User: A lysine flanked by phenylalanine, isoleucine and leucine stands out in this site on the Smg homolog protein. How does a 93-residue minibinder meet it?

Target: MFDILVYLFENYYTPQACPAADVLAKRLAAAGFEHEDIDDALGWLYGLAETTERCVDLAQAPSSGIRIYTDSEYQQLGTESIGFIAFLESAGVLPAPLREIVIDRALAAPETPVSLAKTKIIALMVLWSQEAEIDNLVLEELLDDDGARRLH

Starting binder: SEEERERAERERSIRAMATLTVLVLRRYLERRGLEEELEGFSNRDIREILLELFEETAERGLYDEVSRLYAENPDPGPKMEVYLAFIKRVRAN

The predicted pose of the binder on its target:
């Protein structure tokens, strides 16, 4: 799954640049990814779109302050991933609506607890998918090197 | 092999971290009114410098430990000051 997510980030400028799911699945198979991994990645991305819609609604509600994690969230995310999410919040890169999307998508990952390495990839995918207003210009510059170039 | 899979995962994590660190560093300087500290650096230049740093750290077997330090201390300031100093030193040399 995560190798596919990084492939999408590195090969497509925005989520809107991705082809429809059936065409995308064929391209991923032609790139050599396994069918089960493709299904997992597409299912995860579909859930990202659904979570985004729900969290946009939550963003209209007043913030309650510091995020309190449940025992289940601690078990599924682990203290390293929770600490990293808090780091991104403290840096101002991850506003509360995007934080909740990152948490939800990390909880949807098949691994328990989610490794810190995978949590970093999830956070990047959420920022890429949401074009976070604060960091959109920076992210676009890193991705939009004449649309044809890729990072080495 | 399992060793090859672990190396590939670390390399993907390093690439993600390099991009995230550019975002964090730019935001950190913006919030402090210090955007001039990186005048003349493109975000792509900064990412390349950080990518090489993180790759060398991984070759020394230290990347996982350094990566955990982000999670243990969510204060971005000390880490960003170290990276800023390193980036500026690379240009000066």
């Amino acid at each position: 799954m995560f190798d596919i997510l990084v492939y999408l980030f590195e090969n497509y400028y925005t989520p809107q640049a991705c082809p429809a799911a059936d065409v995308l699945a064929k391209r991923l198979a032609a790139a050599g990814f396994e069918h089960e991994d493709i299904d997992d990645a597409l299912g995860w991305l579909y859930g990202l779109a659904e979570t985004t819609e729900r969290c946009v609604d939550l963003a209209q509600a007043p913030s309650s302050g510091i995020r309190i994690y449940t025992d289940s969230e601690y078990q599924q995310l682990g203290t390293e991933s929770i600490g990293f999410i808090a780091f991104l919040e403290s840096a101002g890169v991850l506003p509360a609506p995007l934080r909740e999307i990152v948490i939800d998508r990390a909880l949807a990952a098949p691994e328990t607890p989610v490794s810190l390495a995978k949590t970093k990839i999830i956070a990047l995918m959420v920022l890429w998918s949401q074009e976070a207003e604060i960091d959109n210009l920076v992210l676009e510059e890193l991705l939009d090197d004449d649309g044809a170039r890729r990072l080495h | 092999s399992e060793e090859e899979r672990e190396r590939a995962e670390r390399e993907r994590s390093i690439r993600a971290m390099a991009t995230l660190t550019v975002l964090v560093l730019r935001r950190y300087l913006e919030r402090r009114g210090l955007e001039e500290e990186l005048e003349g650096f493109s975000n792509r230049d900064i990412r390349e410098i950080l990518l090489e740093l993180f790759e060398e750290t991984a070759e020394r077997g230290l990347y996982d430990e350094v990566s955990r330090l982000y999670a243990e201390n969510p204060d971005p300031g000390p880490k960003m000051e170290v990276y800023l100093a390193f980036i500026k030193r690379v240009r000066a040399n």

Model: That lysine is the target's K120, which hydrogen-bonds to Y63 and S67 in the binder's helix 4. The binder's helix 1 runs along the site from target V6 past L124 to V93, helix 3 meets target E141 and L142, and helices 4 and 5 gather around target F87. All structures and outcomes here are computed, not measured, and may be mistaken.

User: What does E30R do in the first trial?

Model: It is predicted to bind far worse than the parent, meaning the best design so far. Binder E30, in helix 1, has no steady target contact, and the arginine variant cannot be placed reliably, so contacts offer no explanation. The starting design stays.

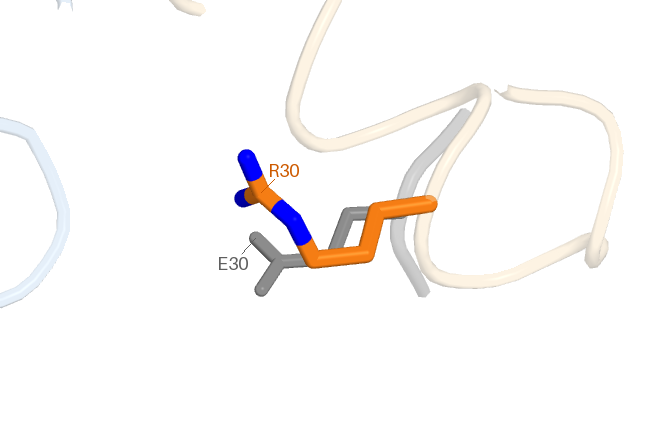
E30R is overlaid on the parent's pose, old side chain gray and new orange, with no target residue (blue in close-ups) near enough to draw. The close-ups each come from a single predicted structure, whose polar contacts are dashed; some don't hold up in repeat predictions, and the text doesn't count them.

User: And R12L?

Model: Predicted binding is better, and this becomes the parent. In helix 1, leucine rests against target D3 and V6 just as arginine does, which suggests that a nonpolar side chain serves this spot without needing a charge. Elsewhere, binder E9 gains a hydrogen bond to target S115, binder A16 meets target K120, and binder R47 forms a salt bridge with target E10.

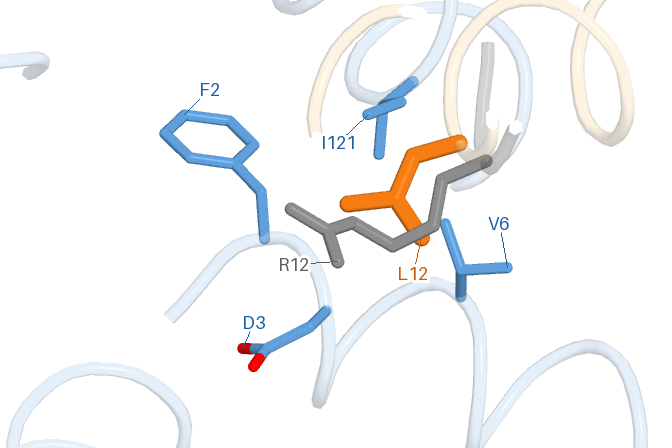
R12L is shown with target F2, D3, V6 and I121.

User: How does P76A fare?

Model: The prediction is much worse binding. The binder's proline in helix 5 lies against target F87, S90 and A91; alanine keeps F87 and A91 but loses S90. Binder Y70 also leaves target F84. Proline's ring may supply both a close fit and a rigid backbone.

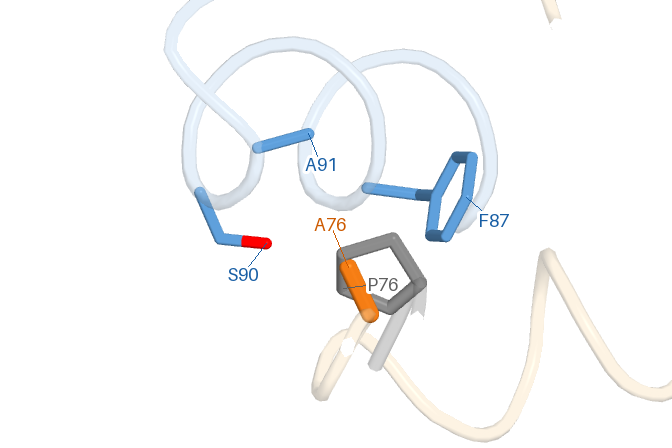
P76A appears beside target F87, S90 and A91.

User: What about T19A+Y70F+I87V?

Model: Together they are expected to bind far worse. Binder T19 in helix 1 touches target F9 and L124, and binder Y70 in helix 4 touches target F84 and F87, while neither replacement holds a steady contact. Binder position 87, in helix 5, has none before or after. Lost packing is a plausible cause, though no single mutation can be blamed.

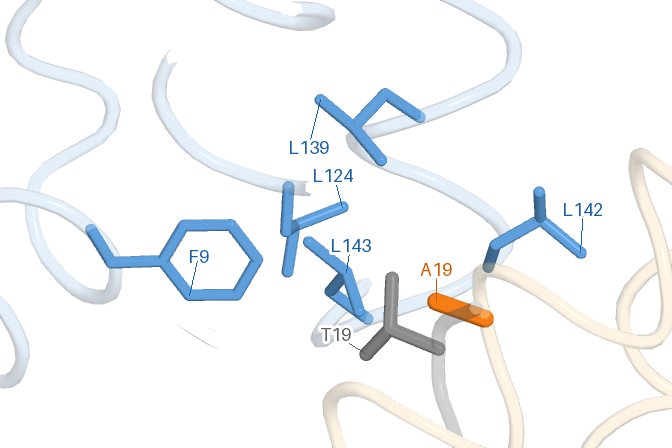
T19A is drawn with target F9, L124, L139, L142 and L143.

User: What happens with R27H+N43V+Y63E?

Model: This variant is predicted to bind worse. Binder R27 in helix 1 hydrogen-bonds to the target's G92 backbone, pairs with its D135 and lies against its V93; the shorter histidine keeps only V93. Valine in helix 3 gives up asparagine's hydrogen bond to target E141, and glutamate in helix 4 loses tyrosine's to target K120. These polar losses probably add up.

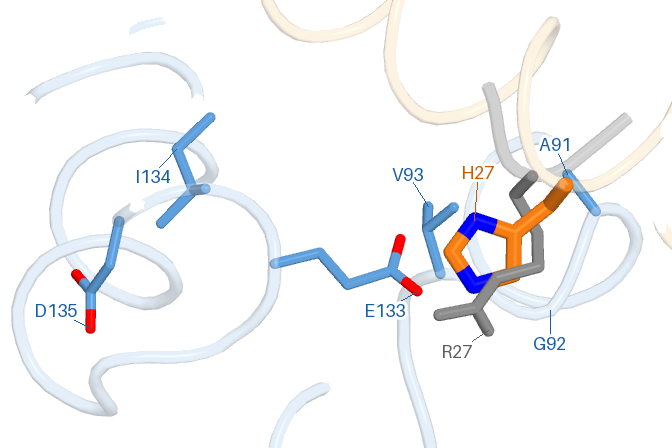
R27H is shown near target G92, V93 and D135.

User: And S13D+R31L+S67W?

Model: Modelled binding is far worse. In helix 1, aspartate keeps serine's contact with target A117 and adds a salt bridge to target K120, but leucine loses arginine's hydrogen bond to the target's S90 backbone. Tryptophan in helix 4 trades a hydrogen bond to target K120 for packing against that lysine and target F84. The new salt bridge apparently cannot offset the rest.

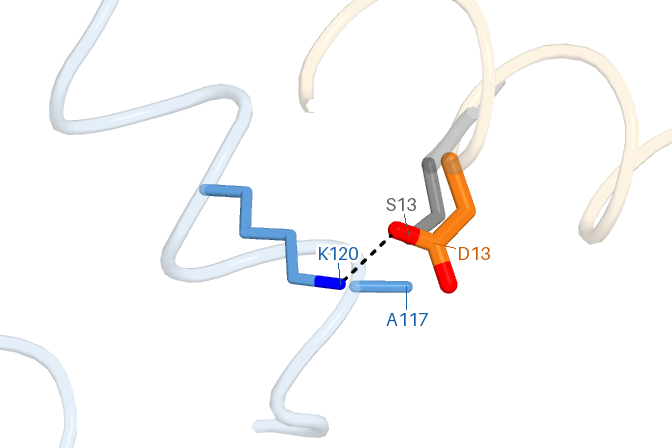
S13D appears with target A117 and K120.

User: How about L12R+M17Q+T19I?

Model: These helix 1 mutations are predicted to bind worse. The restored arginine forms a salt bridge with target D3. Glutamine hydrogen-bonds to target K120 but loses methionine's contact with target F84, and isoleucine keeps target L124 while exchanging F9 for L142. Undoing R12L could account for the decline, so the other two are hard to judge.

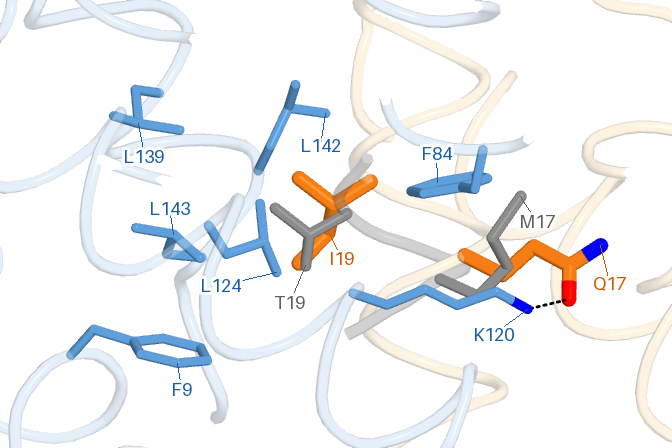
T19I and M17Q are drawn with target F9, F84, K120, L124 and L142.

User: What does P74S do?

Model: It makes predicted binding much worse. This proline, in the binder's loop between helices 4 and 5, sits against target A86 and F87, whereas serine only grazes target F87 and S90. Distant contacts also go, including binder N43's hydrogen bond to target E141. A more flexible loop may seat the whole binder less well.

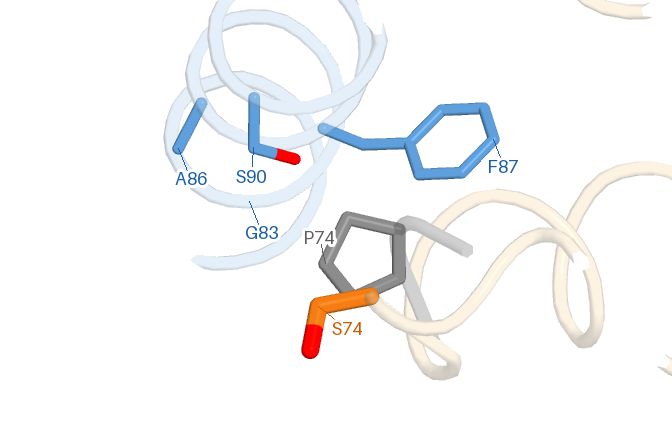
P74S is shown beside target G83, A86, F87 and S90.

User: And the trial with L20Q+V24F+P76F?

Model: Far worse binding is predicted, with no trustworthy placement on the target. In the parent, binder L20 lies on target F84, K120 and L124, while binder V24 and P76 share target F87 and A91. A polar amide in that greasy patch, bulky rings in tight spaces, or both could be responsible.

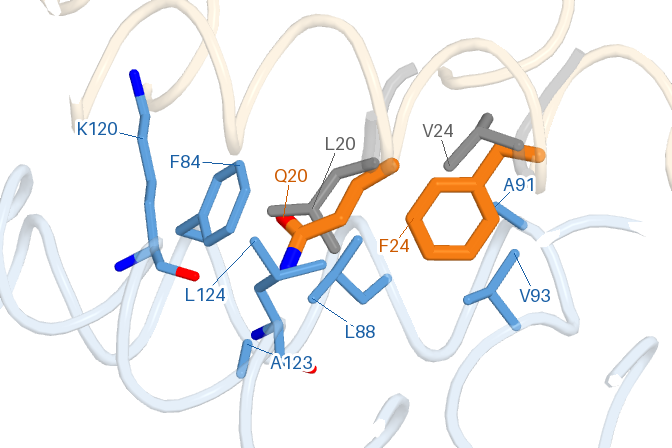
L20Q and V24F are overlaid on the parent's pose near target F84, L88, V93, K120 and L124.

User: Where does L12T land?

Model: It is expected to bind far worse. Leucine touches target D3 and V6, while threonine touches target V6 and I121, and binder R47 loses its salt bridge with target E10. Since leucine and arginine both do better, the spot may need more hydrocarbon reach. Threonine's branching next to the backbone also suits a helix less.

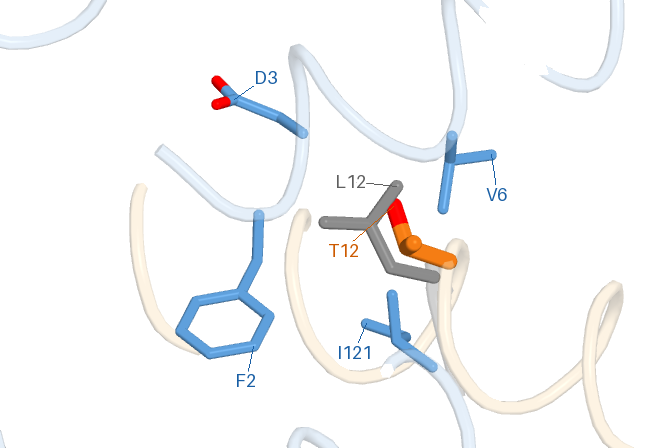
L12T appears among target F2, D3, V6 and I121.

User: What about P76D?

Model: The computed result is worse binding. Aspartate keeps none of proline's contacts with target F87, S90 and A91, a largely nonpolar surface that presumably offers a charge little. The contacts do not explain why alanine, which retains some packing, suffers more.

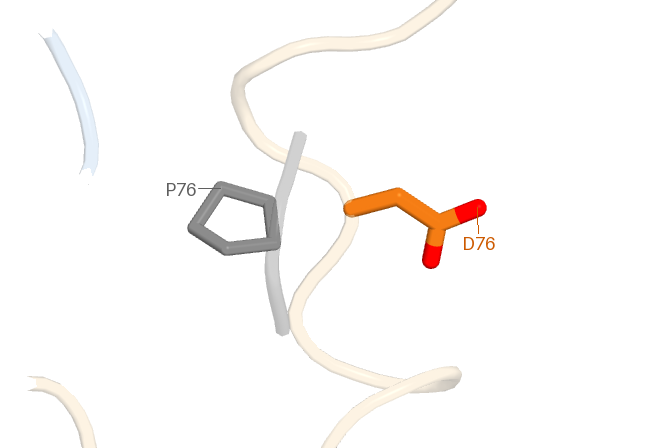
P76D is shown with the parent overlaid on the new pose and no target residue near enough to draw.

User: How does R27Y+E30Y+R31L do?

Model: It is predicted to bind much worse, and its position on the target is uncertain. In the parent's helix 1, R27 and R31 hydrogen-bond to the target's backbone at G92 and S90 respectively, while binder E30 has no steady partner. Removing both long hydrogen-bond donors may unfasten this end of the helix.

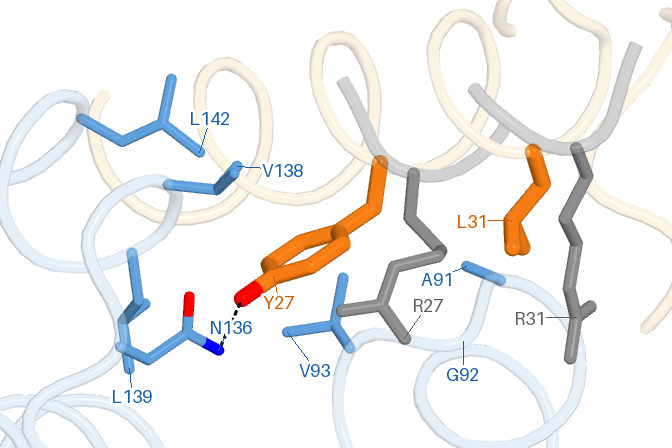
R27Y and R31L are drawn with target A91, G92, V93, V138 and L139.

User: And V24M+P74M+P76L?

Model: Predicted binding comes out far worse. Binder M24 adds target L88 to valine's contacts, but binder M74 loses target F87 and binder L76 loses target S90. Farther off, binder E9 lets go of target S115 and A117. The larger side chains may shift the binder, or the lost prolines may loosen it.

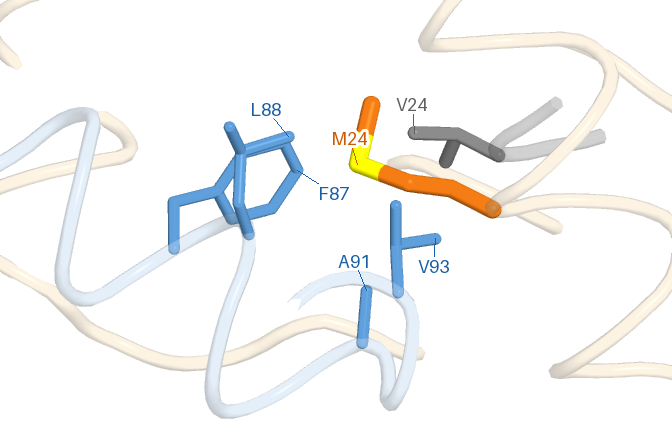
V24M appears with target F87, L88, A91 and V93.

User: What comes of M17L+N43S+L62E?

Model: This combination is predicted to bind better, and all three mutations join R12L in the parent. Binder L17 in helix 1 keeps methionine's packing on target F84 and K120, perhaps with less flexibility to lose. Binder S43 in helix 3 keeps asparagine's contacts with target E141 and L142 and adds a backbone hydrogen bond to E141. Binder position 62, in helix 4, has no steady contact either way. Binder S13 also gains a hydrogen bond to target K120, although both prolines near target F87 lose some packing. The credit belongs to the set.

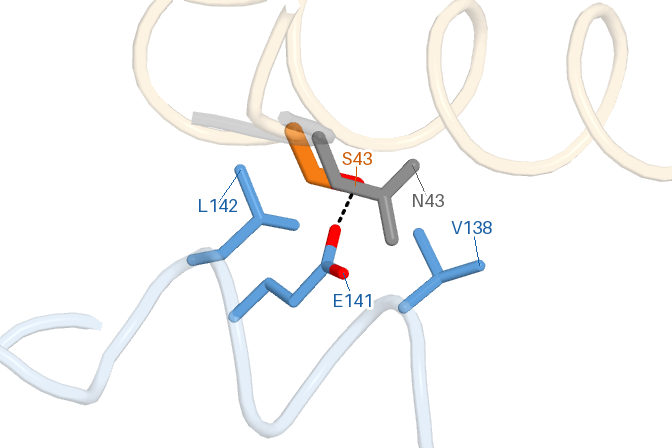
N43S is shown with target V138, E141 and L142.

User: How about L17R+R47L+L51W?

Model: Against the new parent, expected binding is far worse, and no dependable complex emerges. L17R puts a positive charge where leucine meets target F84 and K120, inviting repulsion. In helix 3, R47L removes the salt bridge to target E10, and L51W adds bulk at a position without steady target contact. Any of these could contribute.

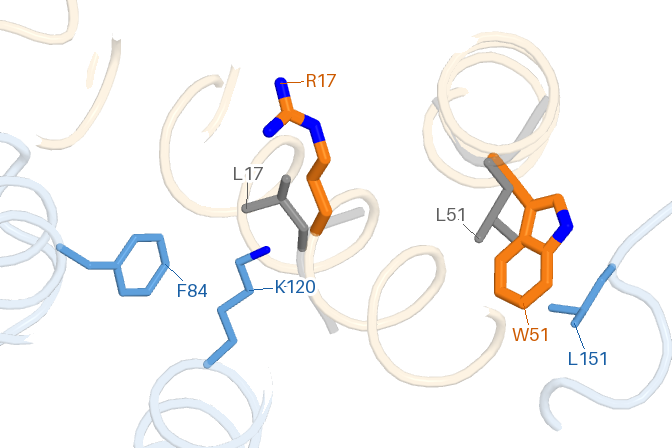
L17R and L51W are overlaid on the parent's pose with target F84, K120 and L151.

User: And Y63H+A71E+P74L?

Model: They are modelled as binding far worse, without a reliable pose. In the parent, Y63 hydrogen-bonds to target K120, A71 in helix 4 nestles against target E80, G83 and F84, and P74 now only brushes the target. Glutamate could be too large and too negative beside target E80, but this trial does not isolate it.

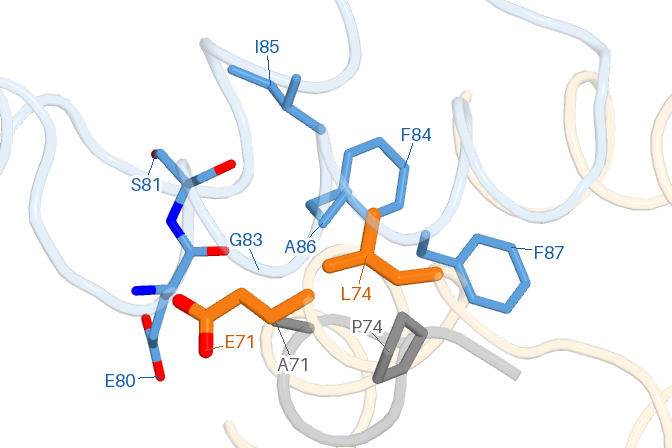
A71E and P74L are overlaid on the parent's pose near target E80, G83, F84, A86 and F87.

User: What does R15K+R44Q+L51D give?

Model: It gives worse predicted binding. Lysine in helix 1 preserves the salt bridge to target E10 but loses arginine's contact with target V6. Glutamine in helix 3 loses the hydrogen bond to the target's D145 backbone, and binder position 51 still has no steady contact. Binder R47 parts from target E10, while binder R68 pairs with target E80. Arginine's reach may matter at these acidic edges.

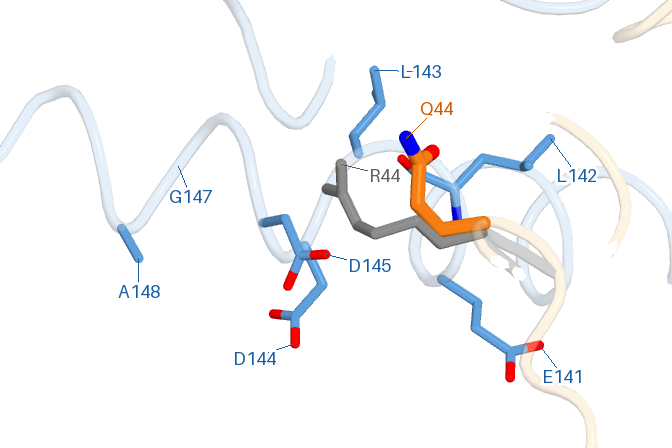
R44Q is drawn with target E141, L142, D144 and D145.

User: What about E30R on this parent?

Model: Predicted binding is about the same, so the parent stays. Binder E30 now lies near the like-charged target D135, and arginine turns that into a salt bridge, possibly too exposed to water to add much. The same mutation fares far worse in the starting design, so its effect seems to depend on background, in a way the contacts leave unexplained.

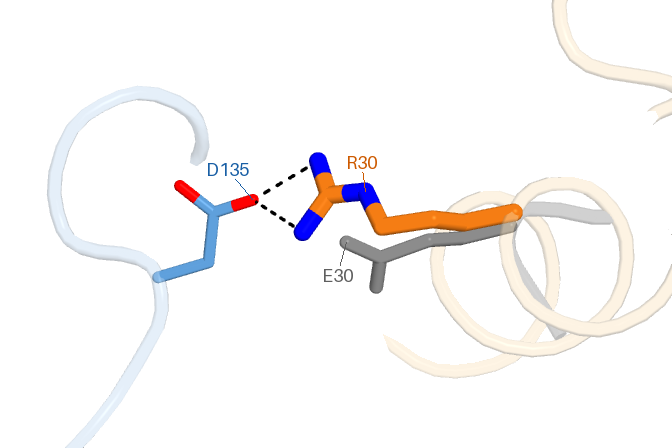
E30R appears beside target D135.

User: Which design is best overall?

Model: The one carrying R12L+M17L+N43S+L62E, which is predicted to bind far better than the start and has a confidently modelled interface.

Its sequence: SEEERERAERELSIRALATLTVLVLRRYLERRGLEEELEGFSSRDIREILLELFEETAERGEYDEVSRLYAENPDPGPKMEVYLAFIKRVRAN

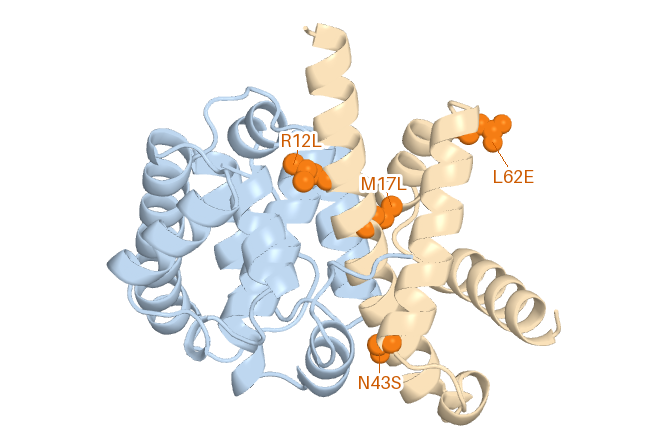
The whole final complex shows the target in pale blue and the binder in pale orange, with side chains that differ from the start as orange spheres.

User: What does this target want from a binder?

Model: The predictions favor a mostly nonpolar face on helix 1. Leucine at binder position 12, against target F2, D3, V6 and I121, is the only improvement shown by a single mutation. Binder A16, L17, T19, L20, L23 and V24 continue that face across target F84, L124 and their neighbors. Near target F87, single mutations support keeping the binder's prolines at 74 and 76, while the evidence for its Y70 and small A71 comes only from combinations.

Around that core, the predictions favor polar partners, again judging from contacts and grouped mutations. Hydroxyls at binder 13, 63 and 67 meet target K120, and serine at binder 43 meets target E141. Binder arginines 15 and 47 pair with target E10, while those at 27, 31 and 44 reach the target's backbone.

They disfavor threonine at binder 12, replacing either proline, and combinations that put charge or bulk into the packed face or strip hydrogen bonds from its rim. An added salt bridge does not by itself ensure better predicted binding.